# Nanobody Recognition of a Bacteroidota DUF4625 Protein

The target is a DUF4625 domain-containing protein from Bacteroidota: MKKILIVLVLAFVAMSCSDDDAQMFFFELVPTASVENVPEKFILNQADTLVVRFARPSICHSFQGFEFEREGNTRKIAVVTRVLEGGDQCVDPDEEDRVVPFIFRPEATGTVVLRFFQGDDADGEQQFLDIEVPIEEE

The starting nanobody, numbered sequentially rather than by an antibody scheme: QVQLQESGGGLVQAGGSLRLSCAASAAIFSNNNMGWYRQAPGKERAAAAAAFIDGNVFAADSVKGRFTISRDNAKNTVYLQMNSLKPEDTAVYYCAAFSMLNGQYIYWGQGTQVTVSS

Folding the sequences together gives this model.
Amino acid sequence: MKKILIVLVLAFVAMSCSDDDAQMFFFELVPTASVENVPEKFILNQADTLVVRFARPSICHSFQGFEFEREGNTRKIAVVTRVLEGGDQCVDPDEEDRVVPFIFRPEATGTVVLRFFQGDDADGEQQFLDIEVPIEEE
Amino acid sequence: QVQLQESGGGLVQAGGSLRLSCAASAAIFSNNNMGWYRQAPGKERAAAAAAFIDGNVFAADSVKGRFTISRDNAKNTVYLQMNSLKPEDTAVYYCAAFSMLNGQYIYWGQGTQVTVSS
């Protein structure tokens, strides 16, 4: 089963833009290239900022935020971009990776596994960069 | 069982305000982006606003500056504050929960009618 869905039906603006006064766009997951500034431990109820790097697929992509899924002690995390439809104008950006903050504030002690989405393999299976970090009390 | 429950629709004069609410189960709310779609008479359902699970928000150009979406994680509820309402905002408003990571279909509420009179 394909686990990554490009949300074209969920492209909120595309459906709301029935006239010529709105630019069509959609949201797209973009693979995480790397994650930096990971602490040795998180502290319960204290925010930490990790550095997430990704390459824009085109100049029409802009960072929207993160999507994540919680299950037990895991967090799947994905970079979400907003993509303006521009056809031929959406060329490769020829740039260094974009750098964005990912802020994590744990709400329970234990160990968390942060799973950063890195695209699909040839079989359509999602790939992840897994980072395991303990969460301790102050 | 009902997984998304909308409330707060009704009849309002142009220029007025309404606040829509959508309560979700904890499982749906905690793992999904939440959004509001609307369907005007004779039109297709279109996205109006979204609150992403990371706290970022989006609003369509047609409602930007007038509608504000917010999430209350303690109540598993998403709100749509609609100000400066216009007759063209008349539609059935649907709460939705969606996730690109999960590859799942959209969860939909049953819809709530908003009618803006001239």
């Amino acid at each position: 089963m394909k686990k990554i869905l490009i949300v074209l039906v969920l492209a909120f603006v595309a459906m709301s833009c029935s006239d010529d006064d709105a630019q069509m766009f959609f949201f797209e997951l973009v693979p995480t290239a790397s994650v930096e500034n990971v602490p040795e431990k998180f502290i319960l109820n204290q925010a930490d900022t990790l550095v997430v790097r990704f390459a824009r697929p085109s100049i029409c992509h802009s960072f929207q935020g993160f999507e994540f899924e919680r299950e037990g002690n895991t967090r799947k995390i994905a970079v979400v971009t907003r993509v303006l439809e521009g056809g031929d104008q959406c060329v490769d950006p020829d740039e260094e990776d974009r750098v964005v903050p990912f802020i994590f504030r744990p709400e329970a002690t234990g160990t968390v596994v942060l799973r950063f989405f890195q695209g699909d393999d040839a079989d359509g299976e999602q790939q992840f960069l897994d980072i395991e970090v303990p969460i301790e009390e102050e | 069982q009902v997984q998304l429950q909308e409330s707060g629709g009704g009849l309002v004069q142009a220029g007025g305000s309404l606040r829509l609410s959508c309560a979700a189960s904890a499982a749906i709310f905690s793992n999904n982006n939440m959004g509001w779609y609307r369907q005007a008479p004779g039109k297709e359902r279109a996205a109006a606003a979204a609150a992403f699970i990371d706290g970022n928000v989006f609003a369509a150009d047609s409602v930007k500056g007038r509608f504000t979406i917010s999430r209350d994680n303690a109540k598993n509820t998403v709100y749509l504050q609609m100000n400066s309402l216009k007759p063209e905002d008349t539609a059935v408003y649907y709460c939705a929960a969606f996730s690109m990571l999960n590859g799942q279909y959209i969860y939909w509420g049953q819809g709530t009618q908003v009618t803006v009179s001239s």

All structures and binding outcomes here are computed, and none has been tested experimentally.

## CDR2 and CDR3 around the target's Phe27

Carrying N31Q+F58S, the binder is predicted to bind better than the starting design. Gln31 gives up Asn31's contacts with the target's Glu69 and Arg70. Where Phe58 lay against target Phe25 and Phe27, Ser58 keeps the Phe27 contact and hydrogen-bonds to Gln64 and Arg82. The binder shifts, bringing its Ala47, Ala50 and Ala59 onto the target, perhaps because the smaller side chain allows a closer approach. This variant becomes the current lead.

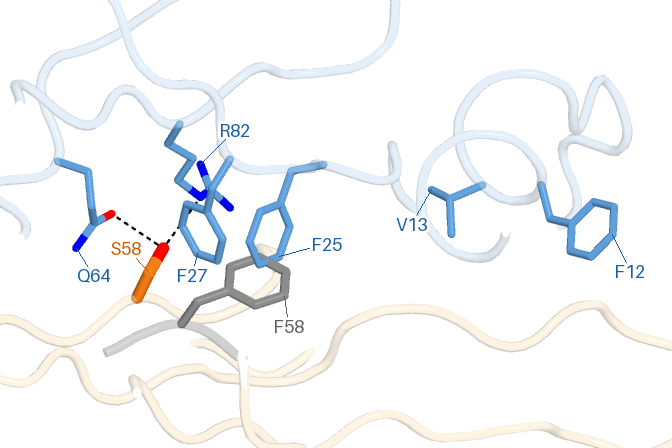
F58S near target Phe25, Phe27, Gln64 and Arg82, with the old side chain gray, the new one orange and target residues blue. In every panel, a dashed line is a polar contact in that particular model; some don't hold up in repeat predictions, and the text doesn't count them.

Predicted affinity following F98Y+S99Y+L101H is far lower, and no reliable complex emerges. In the current lead, Phe98 touches target Phe27, Ser99 hydrogen-bonds to Glu67, and Leu101 sits among Leu29, Phe68, Ala78, Phe117 and Phe128. Polar histidine may suit that greasy hollow poorly, and tyrosine may crowd position 99.

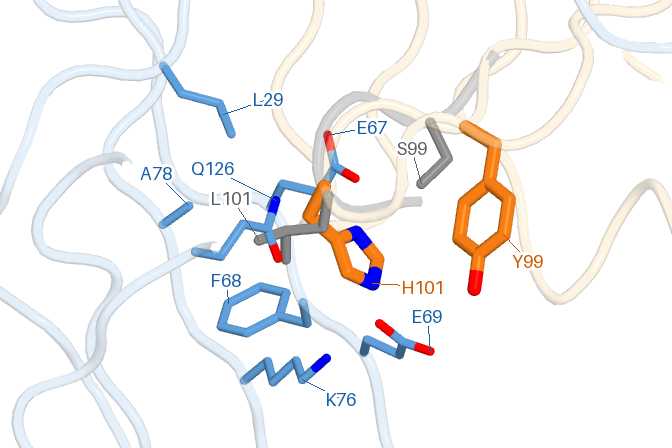
L101H and S99Y laid onto the earlier pose, near target Leu29, Glu67 and Phe68.

The next variant is F52W+N102K+I106L, and modelled binding is diminished. Trp52 meets the same target residues as Phe52 (Phe27, Gln64 and Val80), while Lys102 only grazes Glu69 and Leu106 loses Ile6. The binder moves and Ser58 loses both hydrogen bonds, possibly because of the larger ring.

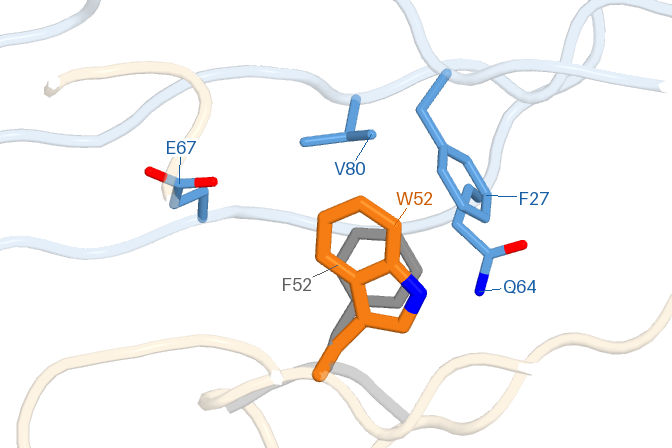
F52W beside target Phe27, Gln64, Glu67 and Val80.

With F52L installed, the nanobody is expected to be a superior binder. Leucine keeps the phenylalanine's partners and adds target Gly65, while the neighboring Ile53 and Asp54 regain contacts with target Glu67 and Gly65. A compact hydrophobic side chain apparently lets CDR2 settle against this strand. F52L joins the current lead.

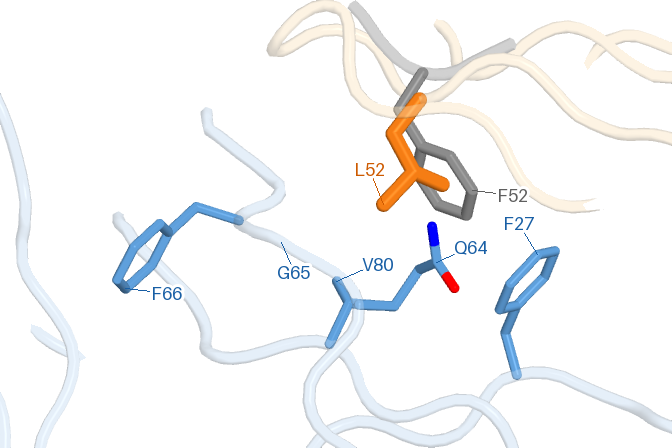
F52L among target Phe27, Gln64, Gly65 and Val80.

I53V+M100D gives a much worse predicted binder, with no dependable pose. Ile53 normally rests on the target's Glu67 and Phe68, and Met100 covers Phe27, Leu29 and Val80. Aspartate would put a charge on that nonpolar patch, close to acidic Glu28 and Glu67. This seems costlier than trimming Ile53, although the two are not tested separately.

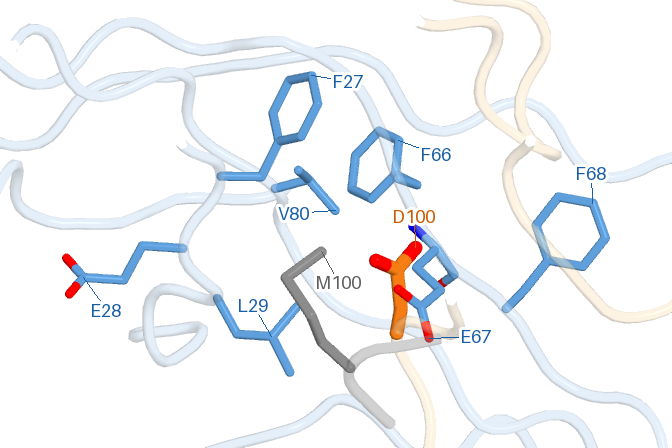
M100D laid onto the earlier pose, near target Phe27, Glu28, Leu29, Glu67 and Val80.

The A50D+L52Q+N56D mutant looks like a large step backward in the predictions, which cannot place it with confidence. Ala50 and Leu52 both lie against target Phe27 in the current lead, whereas Asn56 only brushes Gln64 and Gly65. Burying polar groups against the ring would probably cost them their water without offering good partners in return.

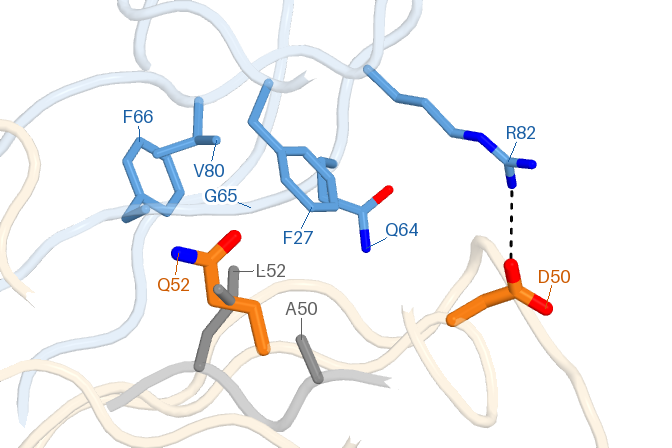
L52Q and A50D near target Phe27, Gln64 and Val80.

## Hydrogen bonds to the target's Gln64 and Glu67

Carrying I53P+S58P+S99D, the binder is severely impaired in predicted binding, and its placement is uncertain. Proline cannot reproduce Ser58's hydrogen bonds to target Gln64 and Arg82, and two prolines may distort CDR2. Asp99 would also set a negative charge where serine bonds to the target's Glu67.

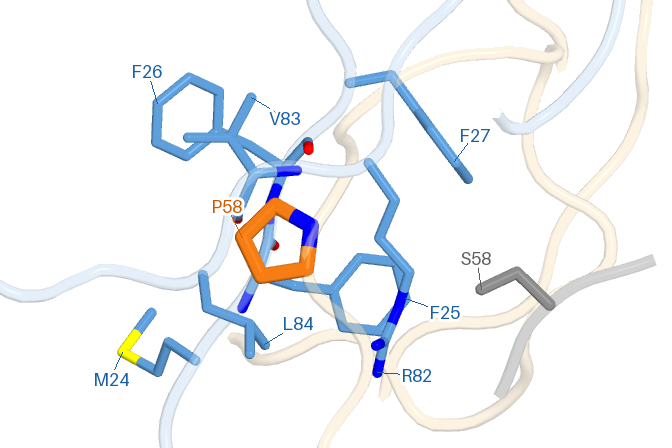
S58P laid onto the earlier pose, near target Phe25, Phe27 and Arg82.

Computed affinity following N56S+Y107S turns out higher. Asn56 was barely engaged, but Ser56 hydrogen-bonds to both the backbone and side chain of target Gln64. Position 107 has no lasting target contact before or after, so the short hydroxyl side chain at 56 is the likelier cause. Both mutations pass into the current lead.

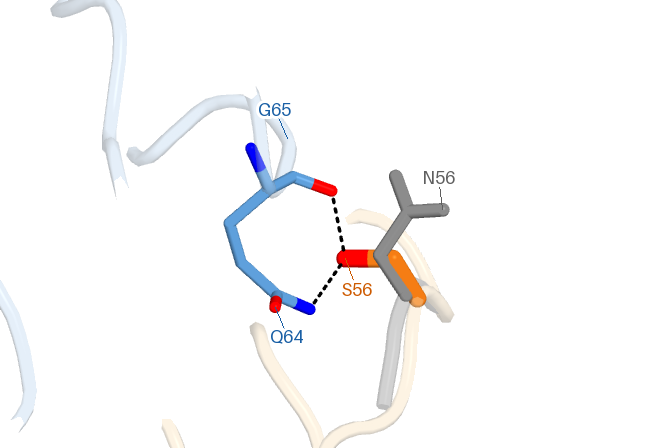
N56S beside target Gln64 and Gly65, with the old binder laid onto the new pose.

Here S56E is examined, and predicted binding is reduced. Glutamate leans on target Gln64 but makes neither of serine's hydrogen bonds. The shifted binder picks up contacts with target Ile77 and Glu69, which evidently do not compensate. The site seems to need a short hydrogen-bond donor.

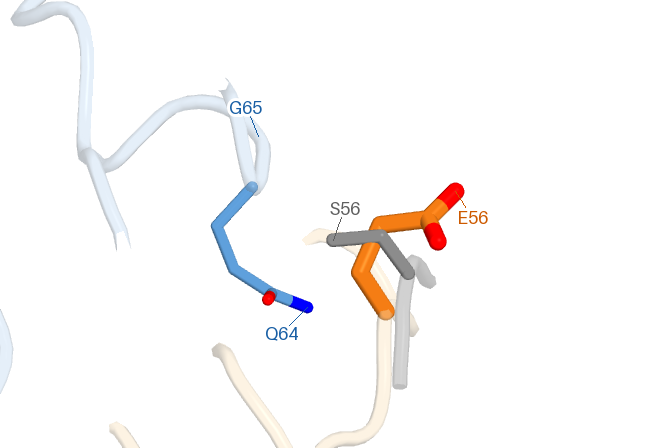
S56E next to target Gln64 and Gly65.

With S58W+F98G installed, the design is modelled as a far inferior binder without a trustworthy pose. Tryptophan replaces the small serine that bonds to target Gln64 and Arg82, while glycine removes Phe98's ring from target Phe27. Crowding at one position and a gap at the other could each contribute.

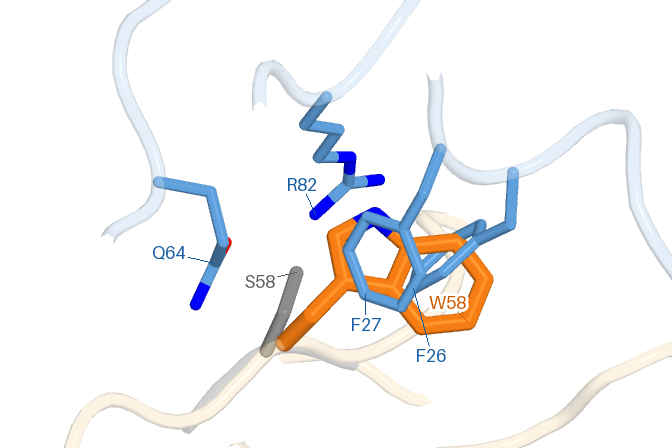
S58W laid onto the earlier pose, near target Phe27, Gln64 and Arg82.

## The nonpolar patch and its polar rim

L52V+M100L+G103R yields a better predicted binder. Val52 retains target Phe27, Gln64 and Val80 but releases Gly65, and Leu100 preserves methionine's packing and backbone bond to Glu67. Where Gly103 had no partner, Arg103 forms a salt bridge with target Asp120. That bridge is a plausible source of the gain, though the pose also shifts and no mutation is isolated. All three enter the current lead.

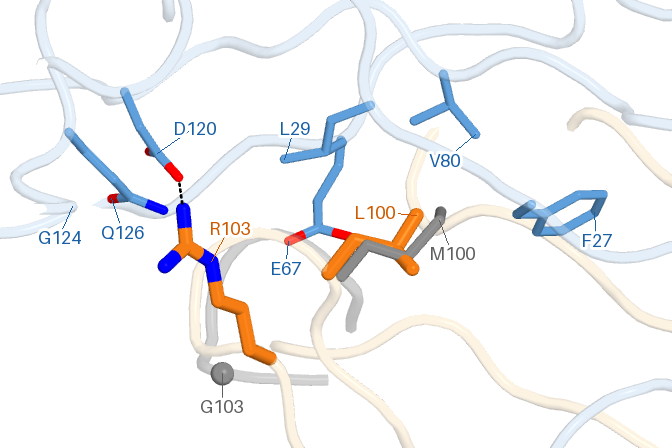
M100L and G103R with target Phe27, Leu29, Val80 and Asp120.

The V57P+F98V+S99G mutant appears to be a major setback for modelled binding. Proline, which lacks an amide hydrogen, loses Val57's backbone bond to target Gln64. Val98 no longer reaches Phe27, and Gly99 lacks the hydroxyl that held Glu67. In the altered pose, Ser56 also loses its bond to the target backbone.

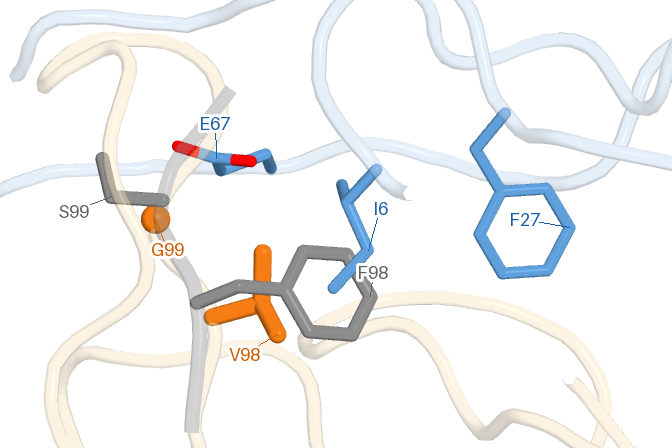
F98V and S99G near target Ile6, Phe27 and Glu67.

Carrying V52Q+S56Y, the binder is predicted to be much weaker than the current lead. Gln52 finds a hydrogen bond to the backbone of target Phe66 but abandons valine's packing on Phe27, Gln64 and Val80. Tyr56 rests on Gly65 and forfeits serine's bonds to Gln64. One new polar contact seems a poor exchange for these losses.

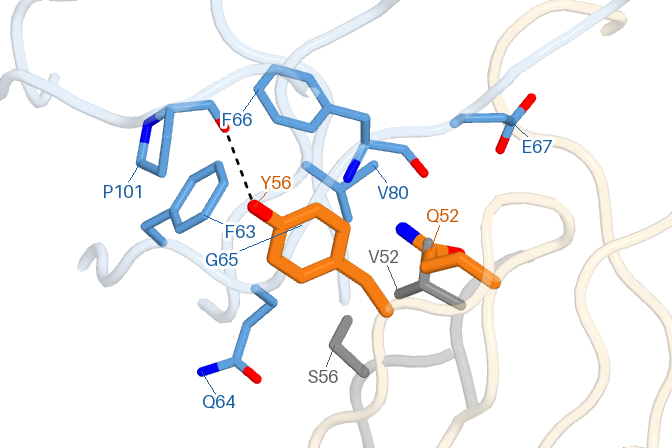
V52Q and S56Y near target Gln64, Gly65, Phe66 and Val80.

Expected affinity following S56N+S58V+N102G falls sharply. Asn56 keeps only the bond to target Gln64's backbone, and Val58 touches Gln64 and Arg82 without hydrogen-bonding to either. Position 102 is marginal in both forms. As the binder repositions, its Ala46, Ala47 and Ala50 trade their contacts for others made by nearby residues. The missing serine hydroxyls probably matter most.

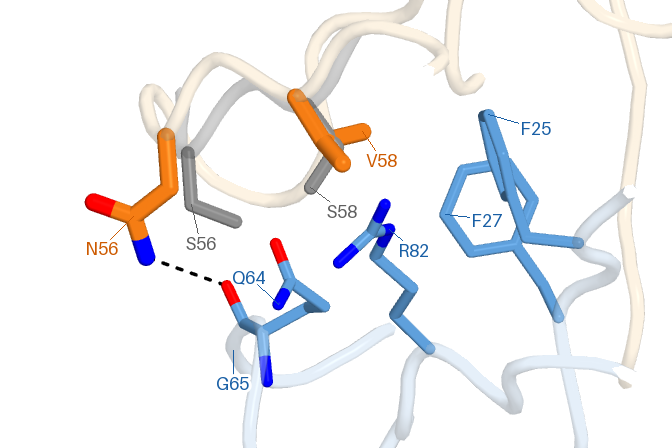
S58V and S56N with target Phe25, Phe27, Gln64 and Arg82.

Here the reversion S58F is examined alone, and computed binding is weakened. The ring contacts target Phe27 and Arg82, but both serine hydrogen bonds disappear, as does the bond from the binder's Ala59 backbone to Arg82. Despite the aromatic neighbors, this position appears to favor a small polar residue.

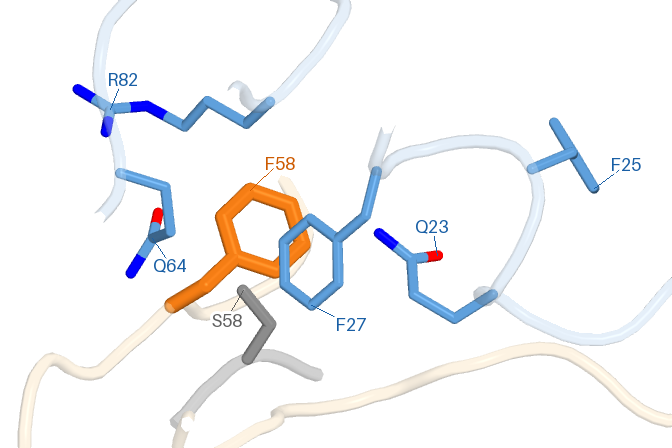
S58F near target Phe25, Phe27, Gln64 and Arg82.

## The target's Phe117 hollow and Phe68

With L101H+R103K installed, the nanobody is predicted to be a greatly inferior binder. Lys103 preserves the salt bridge to target Asp120. His101, however, leaves leucine's contacts with Leu29, Ala78, Phe117 and Phe128 in favor of Lys76 and a side-chain bond to Gln126. Both Leu101's backbone bond and Ser99's bond to target Glu67 vanish, making histidine the stronger suspect.

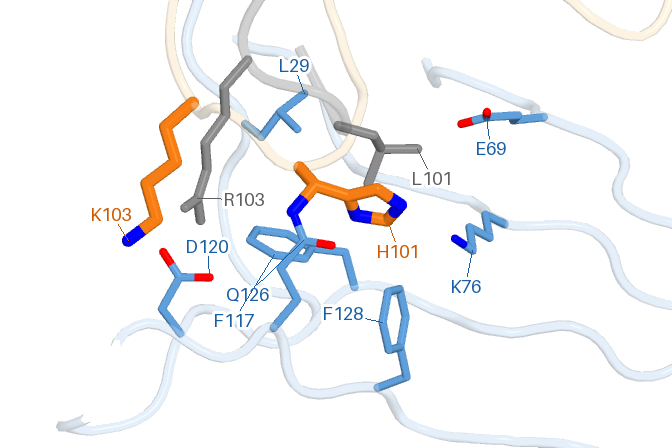
L101H and R103K with target Leu29, Lys76, Phe117, Asp120, Gln126 and Phe128.

I53Y+Y105W produces a far worse predicted binder. Tyr53 keeps isoleucine's contact with target Phe68 but loses Glu67. Position 105 stays clear of the target, and the binder's Asn102 gains a hydrogen bond to Glu69. These modest changes do not explain so large a drop.

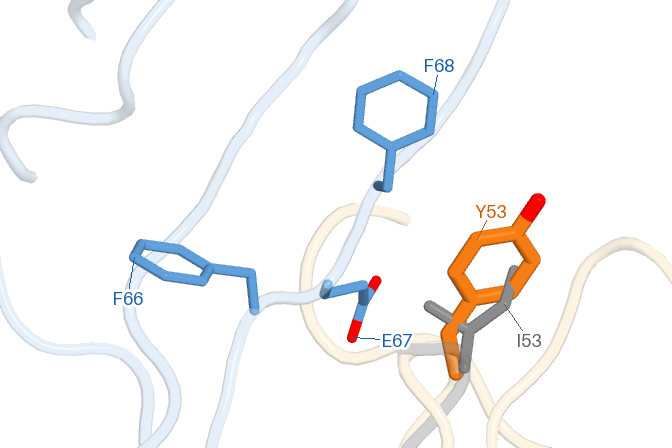
I53Y beside target Phe66, Glu67 and Phe68.

## The assembled interface

The best design carries N31Q+F52V+N56S+F58S+M100L+G103R+Y107S. It has a confidently modelled interface and is predicted to bind far better than the starting nanobody.

Its sequence is: QVQLQESGGGLVQAGGSLRLSCAASAAIFSQNNMGWYRQAPGKERAAAAAAVIDGSVSAADSVKGRFTISRDNAKNTVYLQMNSLKPEDTAVYYCAAFSLLNRQYISWGQGTQVTVSS

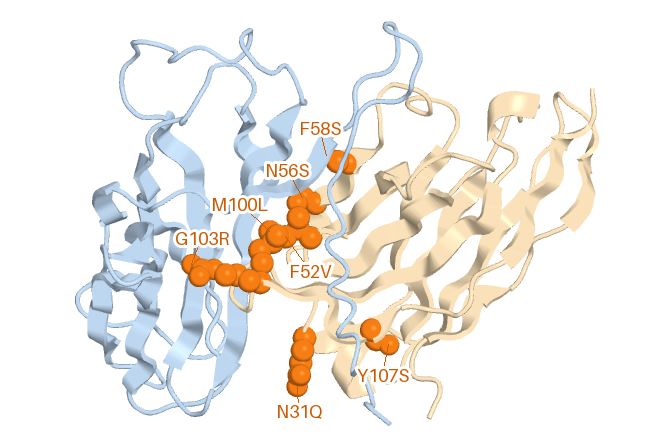
The final complex, with the target pale blue, the binder pale orange and side chains that differ from the start as orange spheres.

The predictions favor nonpolar side chains over the target's Phe27, Leu29 and Val80. On the binder, that means alanine at 50, leucine or valine at 52, phenylalanine at 98 and leucine or methionine at 100. Leu101 fills the hollow by target Phe117 and Phe128, and Ile53 is best retained against Glu67 and Phe68.

Around this core, they favor small hydrogen-bonding residues: Ser56 and Ser58 for target Gln64 and Arg82, and Ser99 with Asn33 for Glu67. Salt bridges from binder Arg103 to target Asp120 and from binder Asp61 to target Arg82 complete the rim.

They disfavor bulk at 56 and 58, polar or charged groups at 50, 52, 100 and 101, prolines in CDR2, and replacing Ser99. The preferences at 52, 56 and 58 have support from single mutations, while the others are inferred from combined changes and modelled contacts.